Q: What is the starting design, and how does it sit on its target?

A: It is a 78-residue minibinder against an HTH cro/C1-type domain-containing protein from Rhodobacterales. All structures and effects described here are predictions, with no binding measurements behind them.

Q: These are the sequences.

Target: MKNAETSTNDKYPYAEIGRRLRVLRETTGMNKADYAAICGYNYTRYINWESGHRRMMPDDAIILCEKFGVTLDFIYRGIEAQLPHSLLIAMSSKPRDKATKMSNETPE

Starting binder: SDEERAVRKTRARGKRIIRSWKRFLRRLRRRDAAAYRAKKRQQTRFMRESLGAFVRRELGGEAAAAVIAELDAEIDAD

Backbone model:
């Protein structure tokens, strides 16, 4: 039965935003700690954004827009219409050799 | 010394970050060469600027400059 699979509802209200942040980070090949350090983010704040526990504030999201050419509409609403094509390809990539293990987590 | 250890740690972390980034770009190249070229152009400036800022945050003056020069060379290497 159970309520266990739904208990994350209250803990991760911004999971959709967090997933898009994760996909963007994965286009850089960096883990969360290195990515946060490079972007100038506090690590604990960044992992809470990526998990969806907290919502990334617009000032922090604008940093990603400047660095990667994403839009606030992508980050907050999931709208991809105005993203560069190269970024769309990189976000949809399935790594070859280790992709089988990773693709179990993030289908294309 | 503690300063030498900090320099070695920062350099090593920067090189690992660059290698992970390049590995991902090579995977993209195998899939779509035009996307690879566009993303590499866009991200190279980001990597140089952001790694430089990271190194300056971690190390003082002369040591930071030396590490940044090494990392810039690593970014430019094949």
């Amino acid at each position: 039965m159970k309520n266990a699979e739904t208990s994350t509802n209250d803990k991760y209200p911004y999971a959709e935003i967090g997933r898009r942040l994760r996909v963007l980070r994965e286009t850089t090949g960096m883990n969360k700690a290195d990515y946060a350090a490079i972007c100038g983010y506090n690590y604990t704040r960044y992992i809470n954004w990526e998990s969806g526990h907290r919502r990334m504030m617009p000032d922090d999201a604008i940093i990603l827009c400047e660095k990667f050419g994403v839009t606030l509409d992508f980050i907050y609403r999931g709208i991809e219409a105005q993203l560069p094509h190269s970024l769309l390809i990189a976000m949809s990539s399935k790594p070859r050799d280790k992709a089988t293990k990773m693709s179990n987590e993030t289908p294309e | 010394s503690d300063e030498e250890r900090a320099v070695r740690k920062t350099r090593a972390r920067g090189k690992r970050i660059i290698r992970s980034w390049k590995r991902f770009l090579r995977r993209l190249r195998r899939r779509d060469a035009a996307a690879y070229r566009a993303k590499k152009r866009q991200q190279t400036r980001f990597m140089r600027e952001s790694l430089g800022a990271f190194v300056r945050r971690e190390l003082g003056g002369e040591a930071a400059a030396a590490v940044i020069a090494e990392l810039d060379a690593e970014i430019d290497a094949d």

Which residues meet?

A: On the binder's first helix, Arg13 and Arg16 form salt bridges with target Asp34, Ile17 lies against target Met30, and Phe24 and Leu28 cover target Ala90. On its second helix, Phe46 nestles among target Met30, Ile38, Lys67 and Phe68, with Ser50 and Phe54 further along, by target Ile38 and Ala37.

Q: What does p.Arg31His/p.Gln43Trp do to the binder?

A: Predicted affinity decreases. His31, in the first helix, trades a hydrogen bond to the backbone of target Ser92 for one to Ser93 and touches Ile89. Trp43, in the second, leans on target Phe68. The binder shifts, however, and its Lys39 loses a hydrogen bond to target Thr27. Neither substitution can be blamed individually.

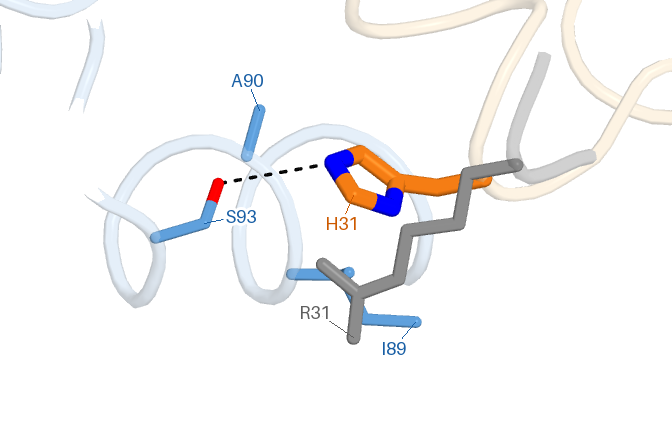
The p.Arg31His site near target Ile89, Ala90 and Ser93, with the old binder overlaid on the new pose, the old side chain gray, the new one orange and target residues blue. Each close-up shows one of several predicted models, with close polar atoms joined by dashes; the text goes by what most predictions agree on, which may be fewer bonds.

Q: And p.Arg16Glu/p.Ala38Gly?

A: The pair is expected to reduce affinity sharply. Glu16 loses the salt bridge to target Asp34, whose charge it now shares, and Gly38 gives up a faint contact with target Ser86. The pose moves. Glycine may also loosen the second helix.

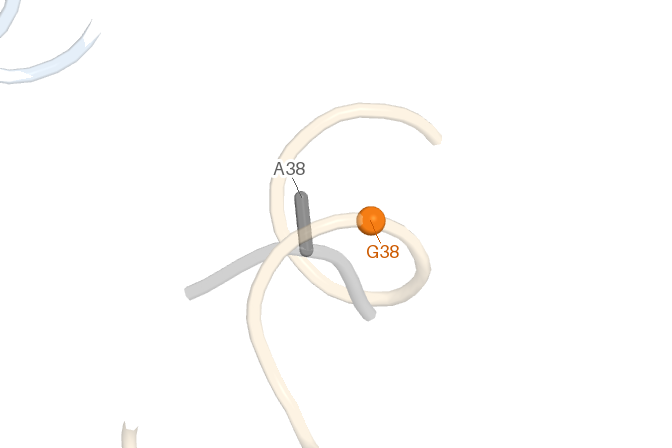
The p.Ala38Gly site, with the old binder overlaid on the new pose and no target residue near enough to draw.

Q: How does p.Phe24Leu/p.Leu51Ala fare?

A: This variant is far less likely to bind, by the model, and has no reliable placement on the target. Phe24 normally spans target Thr27 and Ala90, while Leu51 only grazes target Ile38. Shrinking both may remove hydrophobic support from the interface or the binder's own fold.

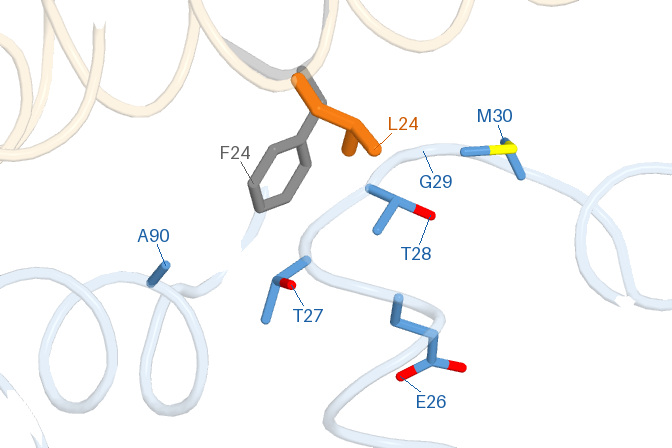
The p.Phe24Leu site near target Thr27, Met30 and Ala90, with the variant overlaid on the parent's pose.

Q: What about p.Ser50Ile?

A: It underperforms in silico. Ser50 rests on target Ile38 and hydrogen-bonds to Lys67. Isoleucine touches both, plus Phe68, but cannot make that bond. The binder moves, and its Arg13 loses a hydrogen bond to the backbone of target Ala33. A small polar residue seems to fit better here.

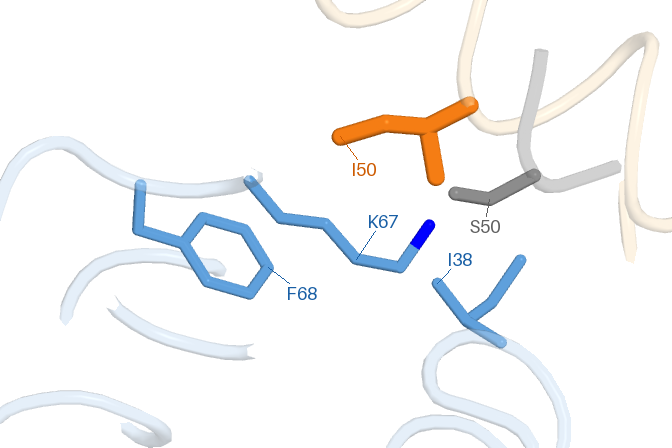
The p.Ser50Ile site with target Ile38, Lys67 and Phe68.

Q: What follows from p.Arg16Asn/p.Phe46Asp?

A: Predicted affinity falls. Asn16 no longer pairs with target Asp34. Asp46 gains a salt bridge to target Lys67 but abandons the ring's contacts with Met30, Ile38 and Phe68, and the pose changes. The new charge pair apparently cannot repay the combined losses.

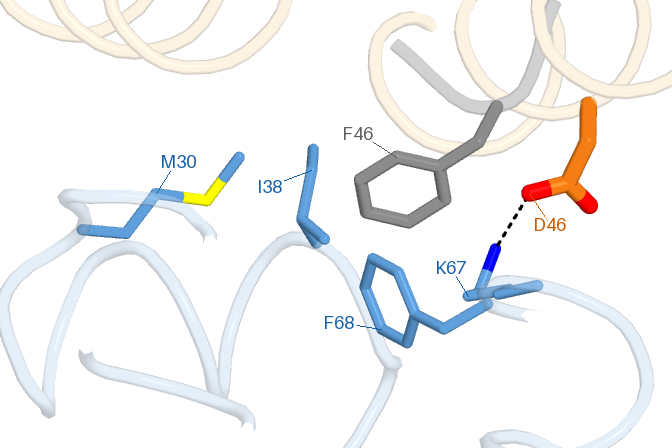
The p.Phe46Asp site with target Met30, Ile38, Lys67 and Phe68.

Q: What happens with p.Asp32Glu/p.Ala38Glu?

A: The pair underperforms badly in silico. In the parent sequence, still the starting design, loop residue Asp32 skims target Ile89 and Ala38 skims target Ser86. With both glutamates, no dependable pose emerges, so new contacts cannot be read.

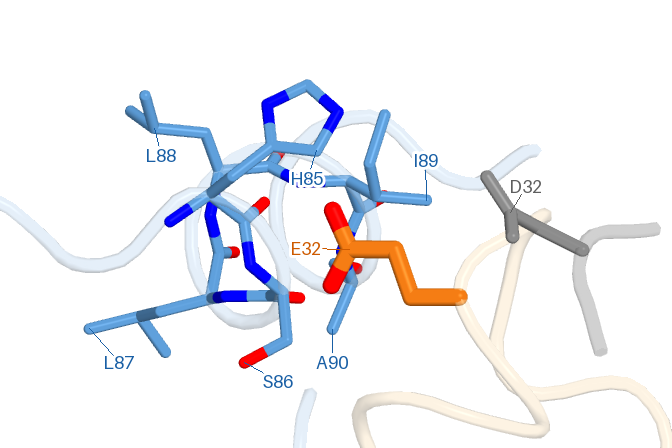
The p.Asp32Glu site near target Ser86, Ile89 and Ala90, with the variant overlaid on the parent's pose.

Q: And p.Asp32Glu alone?

A: It too is much less likely to bind, by the model, and again lacks a convincing pose. One extra methylene is enough. Perhaps the loop between the helices needs a shorter side chain, though the faint original contact with target Ile89 does not explain so large an effect.

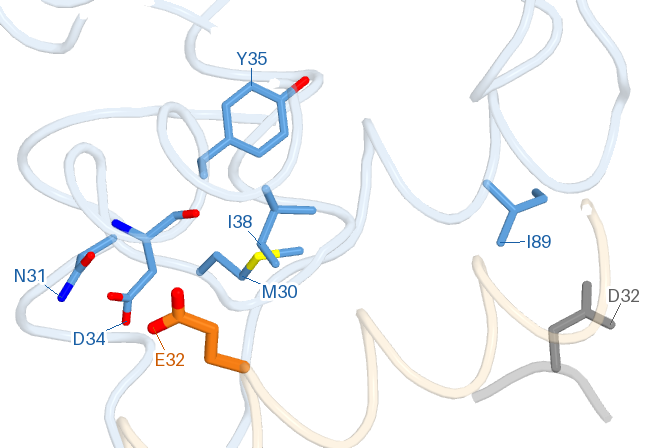
The p.Asp32Glu site, with the variant overlaid on the parent's pose and target Met30, Asp34, Ile38 and Ile89 among the residues drawn.

Q: What does p.Asp32Asn/p.Phe54Trp do?

A: It is expected to enhance affinity. Asn32 keeps aspartate's length without its charge and settles against target Ile89. Trp54 retains the contact with target Ala37 and extends its larger ring to Ile38. Both plausibly suit these nonpolar surfaces, but their shares are unknown. This variant becomes the parent sequence.

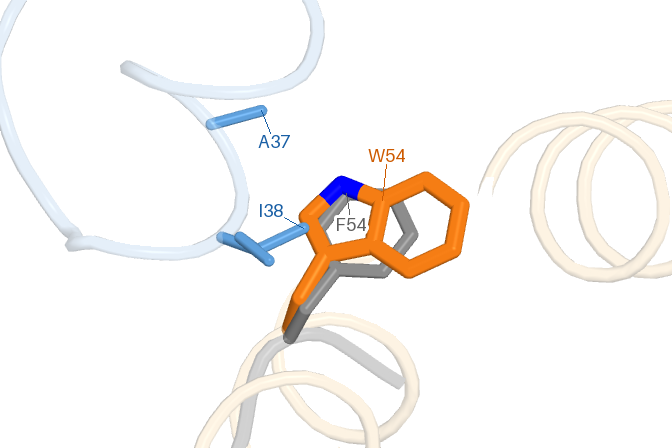
The p.Phe54Trp site with target Ala37 and Ile38.

Q: How does p.Arg41Glu/p.Gln43Thr compare with that parent?

A: Predicted affinity decreases steeply. Position 41, in the second helix, has no lasting target contact with either residue. Thr43 loses glutamine's light touch on target Thr27, Thr28 and Phe68. Binder Leu28 and Ala35 also slip off target Ala90 and Ile89, respectively, so the harm may be indirect.

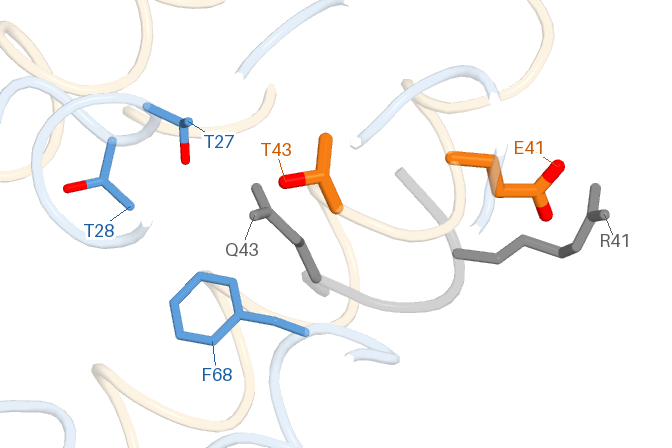
The p.Gln43Thr and p.Arg41Glu sites with target Thr27, Thr28 and Phe68.

Q: What about p.Gln42Val?

A: It is expected to reduce affinity. Gln42, which hydrogen-bonds to the backbone of target Lys67 in the starting design, has no stable contact in this parent. Valine just brushes target Ser86, while binder Phe24 and Leu28 both leave target Ala90. Valine's branching may sit poorly at this point in the helix.

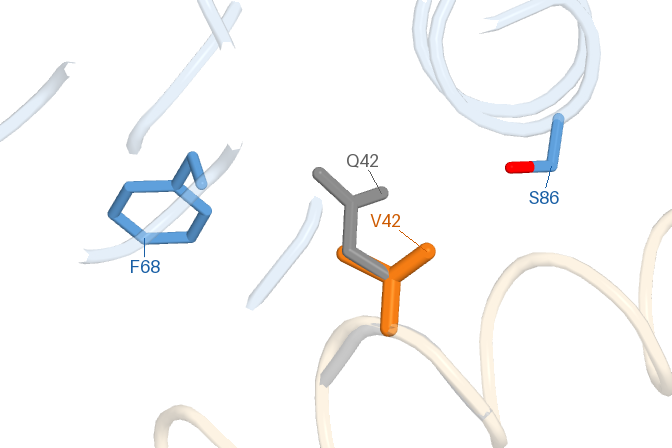
The p.Gln42Val site near target Phe68 and Ser86, with the old binder overlaid on the new pose.

Q: And p.Arg27Val?

A: Predicted affinity is essentially unchanged. This first-helix position swaps a marginal contact with target Pro95 for one with Arg96, and binder Phe46 picks up target Met30. The position looks peripheral, and the substitution is not kept.

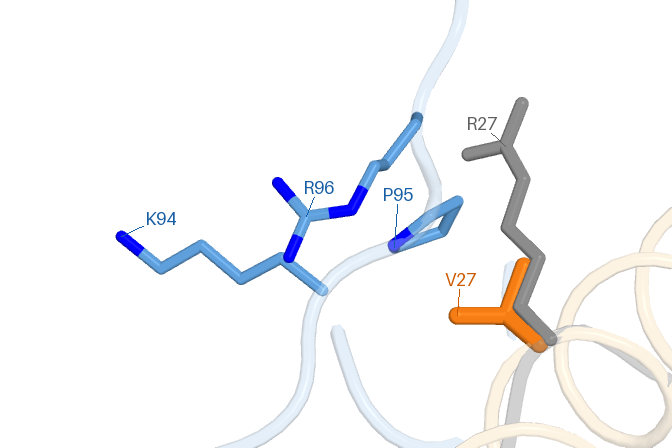
The p.Arg27Val site near target Lys94, Pro95 and Arg96, with the old binder overlaid on the new pose.

Q: What is the effect of p.Lys39Val?

A: Predicted affinity increases. Lys39, in the second helix, touches target Ala90 and hydrogen-bonds to Thr27, whereas valine sits against target Ser86. Binder Gln43 now hydrogen-bonds to the side chain and backbone of target Thr27, and binder Trp21 meets target Thr28. Removing the long lysine may make room for them. Val39 joins the parent sequence.

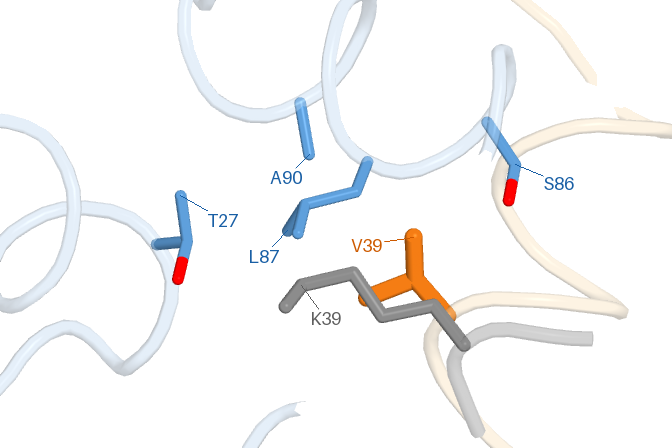
The p.Lys39Val site with target Thr27, Ser86, Leu87 and Ala90.

Q: On that background, how does p.Arg41Glu/p.Gln42Val do?

A: It underperforms in silico by a wide margin. Glu41 stays clear of the target. In this parent Gln42 again bonds to the backbone of target Lys67, which valine's side chain cannot do. Binder Trp21, Leu28 and Asn32 also lose their hold on target Thr28, Ala90 and Ile89, respectively.

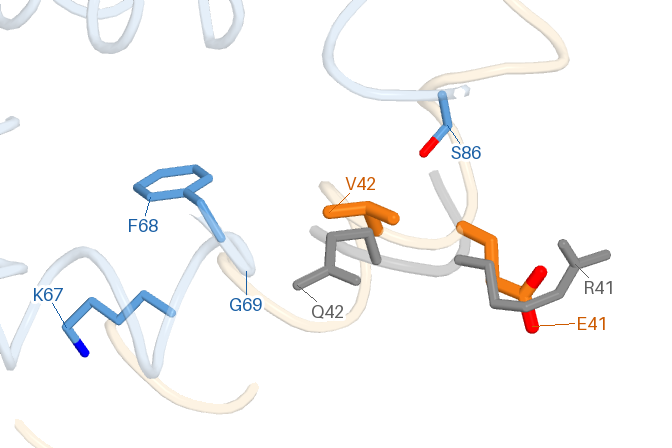
The p.Gln42Val and p.Arg41Glu sites with target Lys67, Phe68, Gly69 and Ser86.

Q: And p.Arg41Glu by itself?

A: It is less likely to bind, by the model, though the drop is smaller, suggesting that Val42 adds to the pair's cost. Neither arginine nor glutamate engages the target, yet binder Ile17, Trp21 and Leu28 lose contacts as others form. The charge reversal may act through overall electrostatics or the binder's fold; direct contacts offer no explanation.

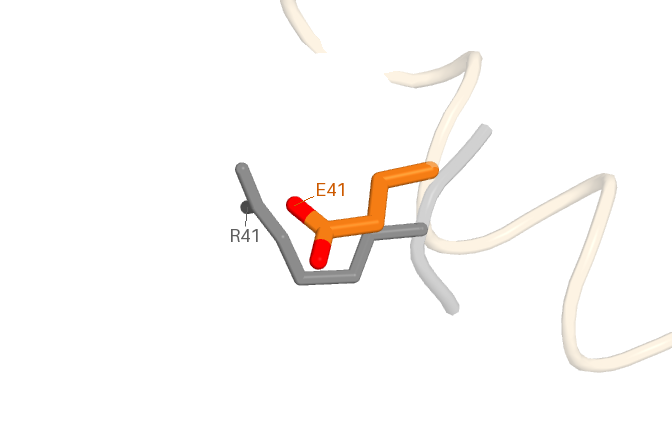
The p.Arg41Glu site, with no target residue near enough to draw.

Q: What comes of p.Ala35Leu/p.Ser50Thr?

A: A large decrease in affinity is predicted. Leu35, early in the second helix, keeps target Ile89 but exchanges Ser86 for Ala90, which binder Leu28 loses. Thr50 stays on target Ile38 yet misses the hydrogen bond to Lys67, despite having a hydroxyl. Added bulk at either site could be responsible.

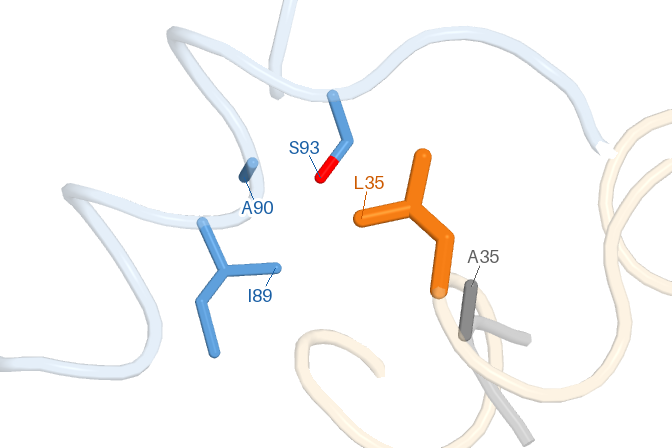
The p.Ala35Leu site near target Ile89, Ala90 and Ser93, with the old binder overlaid on the new pose.

Q: How about p.Phe46Tyr/p.Arg57Val?

A: These substitutions are expected to reduce affinity greatly. Tyr46 retains target Ile38, Lys67 and Phe68 but loses Met30 and Cys39, perhaps because its hydroxyl suits that nonpolar recess poorly. Val57, further along the helix, loses arginine's hydrogen bond to the backbone of target Ala37. The two effects cannot be separated.

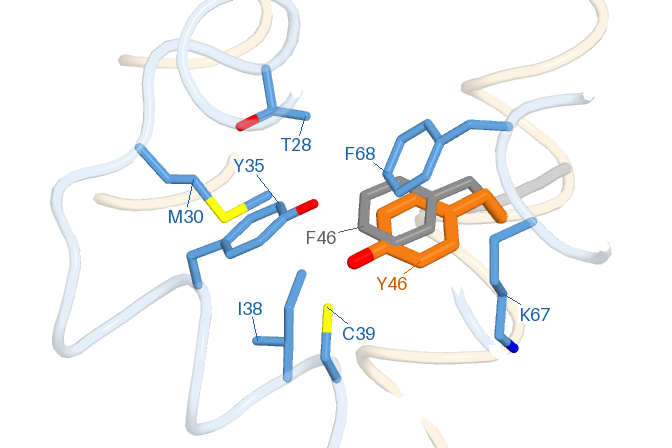
The p.Phe46Tyr site with target Met30, Ile38, Cys39, Lys67 and Phe68.

Q: Which design is best overall?

A: The one carrying p.Asp32Asn/p.Lys39Val/p.Phe54Trp. It far outperforms the starting design in silico, and its interface is modelled with confidence.

Final binder: SDEERAVRKTRARGKRIIRSWKRFLRRLRRRNAAAYRAVKRQQTRFMRESLGAWVRRELGGEAAAAVIAELDAEIDAD

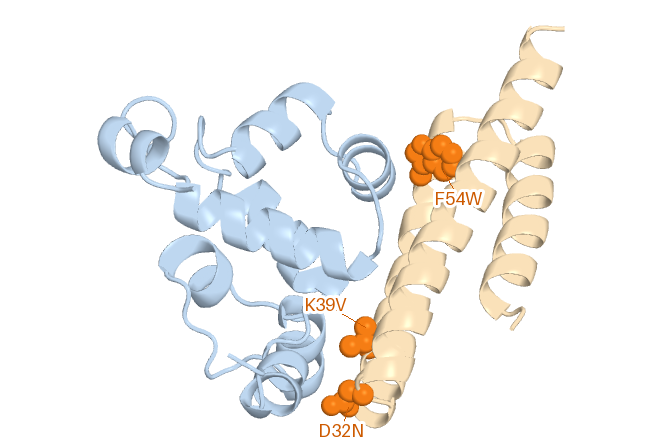
The whole final complex, with the target pale blue, the binder pale orange and side chains that differ from the start as orange spheres.

Q: What does this target want from a binder?

A: The predictions favor nonpolar contact along both helices: Phe46 in the recess around target Met30, Ile38 and Phe68, Trp54 over target Ala37 and Ile38, and Ile17, Trp21, Phe24 and Leu28 along target Met30, Thr28, Thr27 and Ala90. Near target Ser86 and Ile89 they favor compact, uncharged residues, namely Asn32, Ala35 and Val39.

Polar groups complete the modelled fit. Arg13 pairs with target Asp34, Gln43 bonds to target Thr27, Gln42 and Ser50 to target Lys67, and Arg57 to the backbone of target Ala37.

Single substitutions argue against glutamate at binder positions 32 and 41, valine at 42 and isoleucine at 50. Paired substitutions suggest, less firmly, keeping Arg16 and avoiding a smaller residue at 24, a larger one at 35 or a polar one at 46.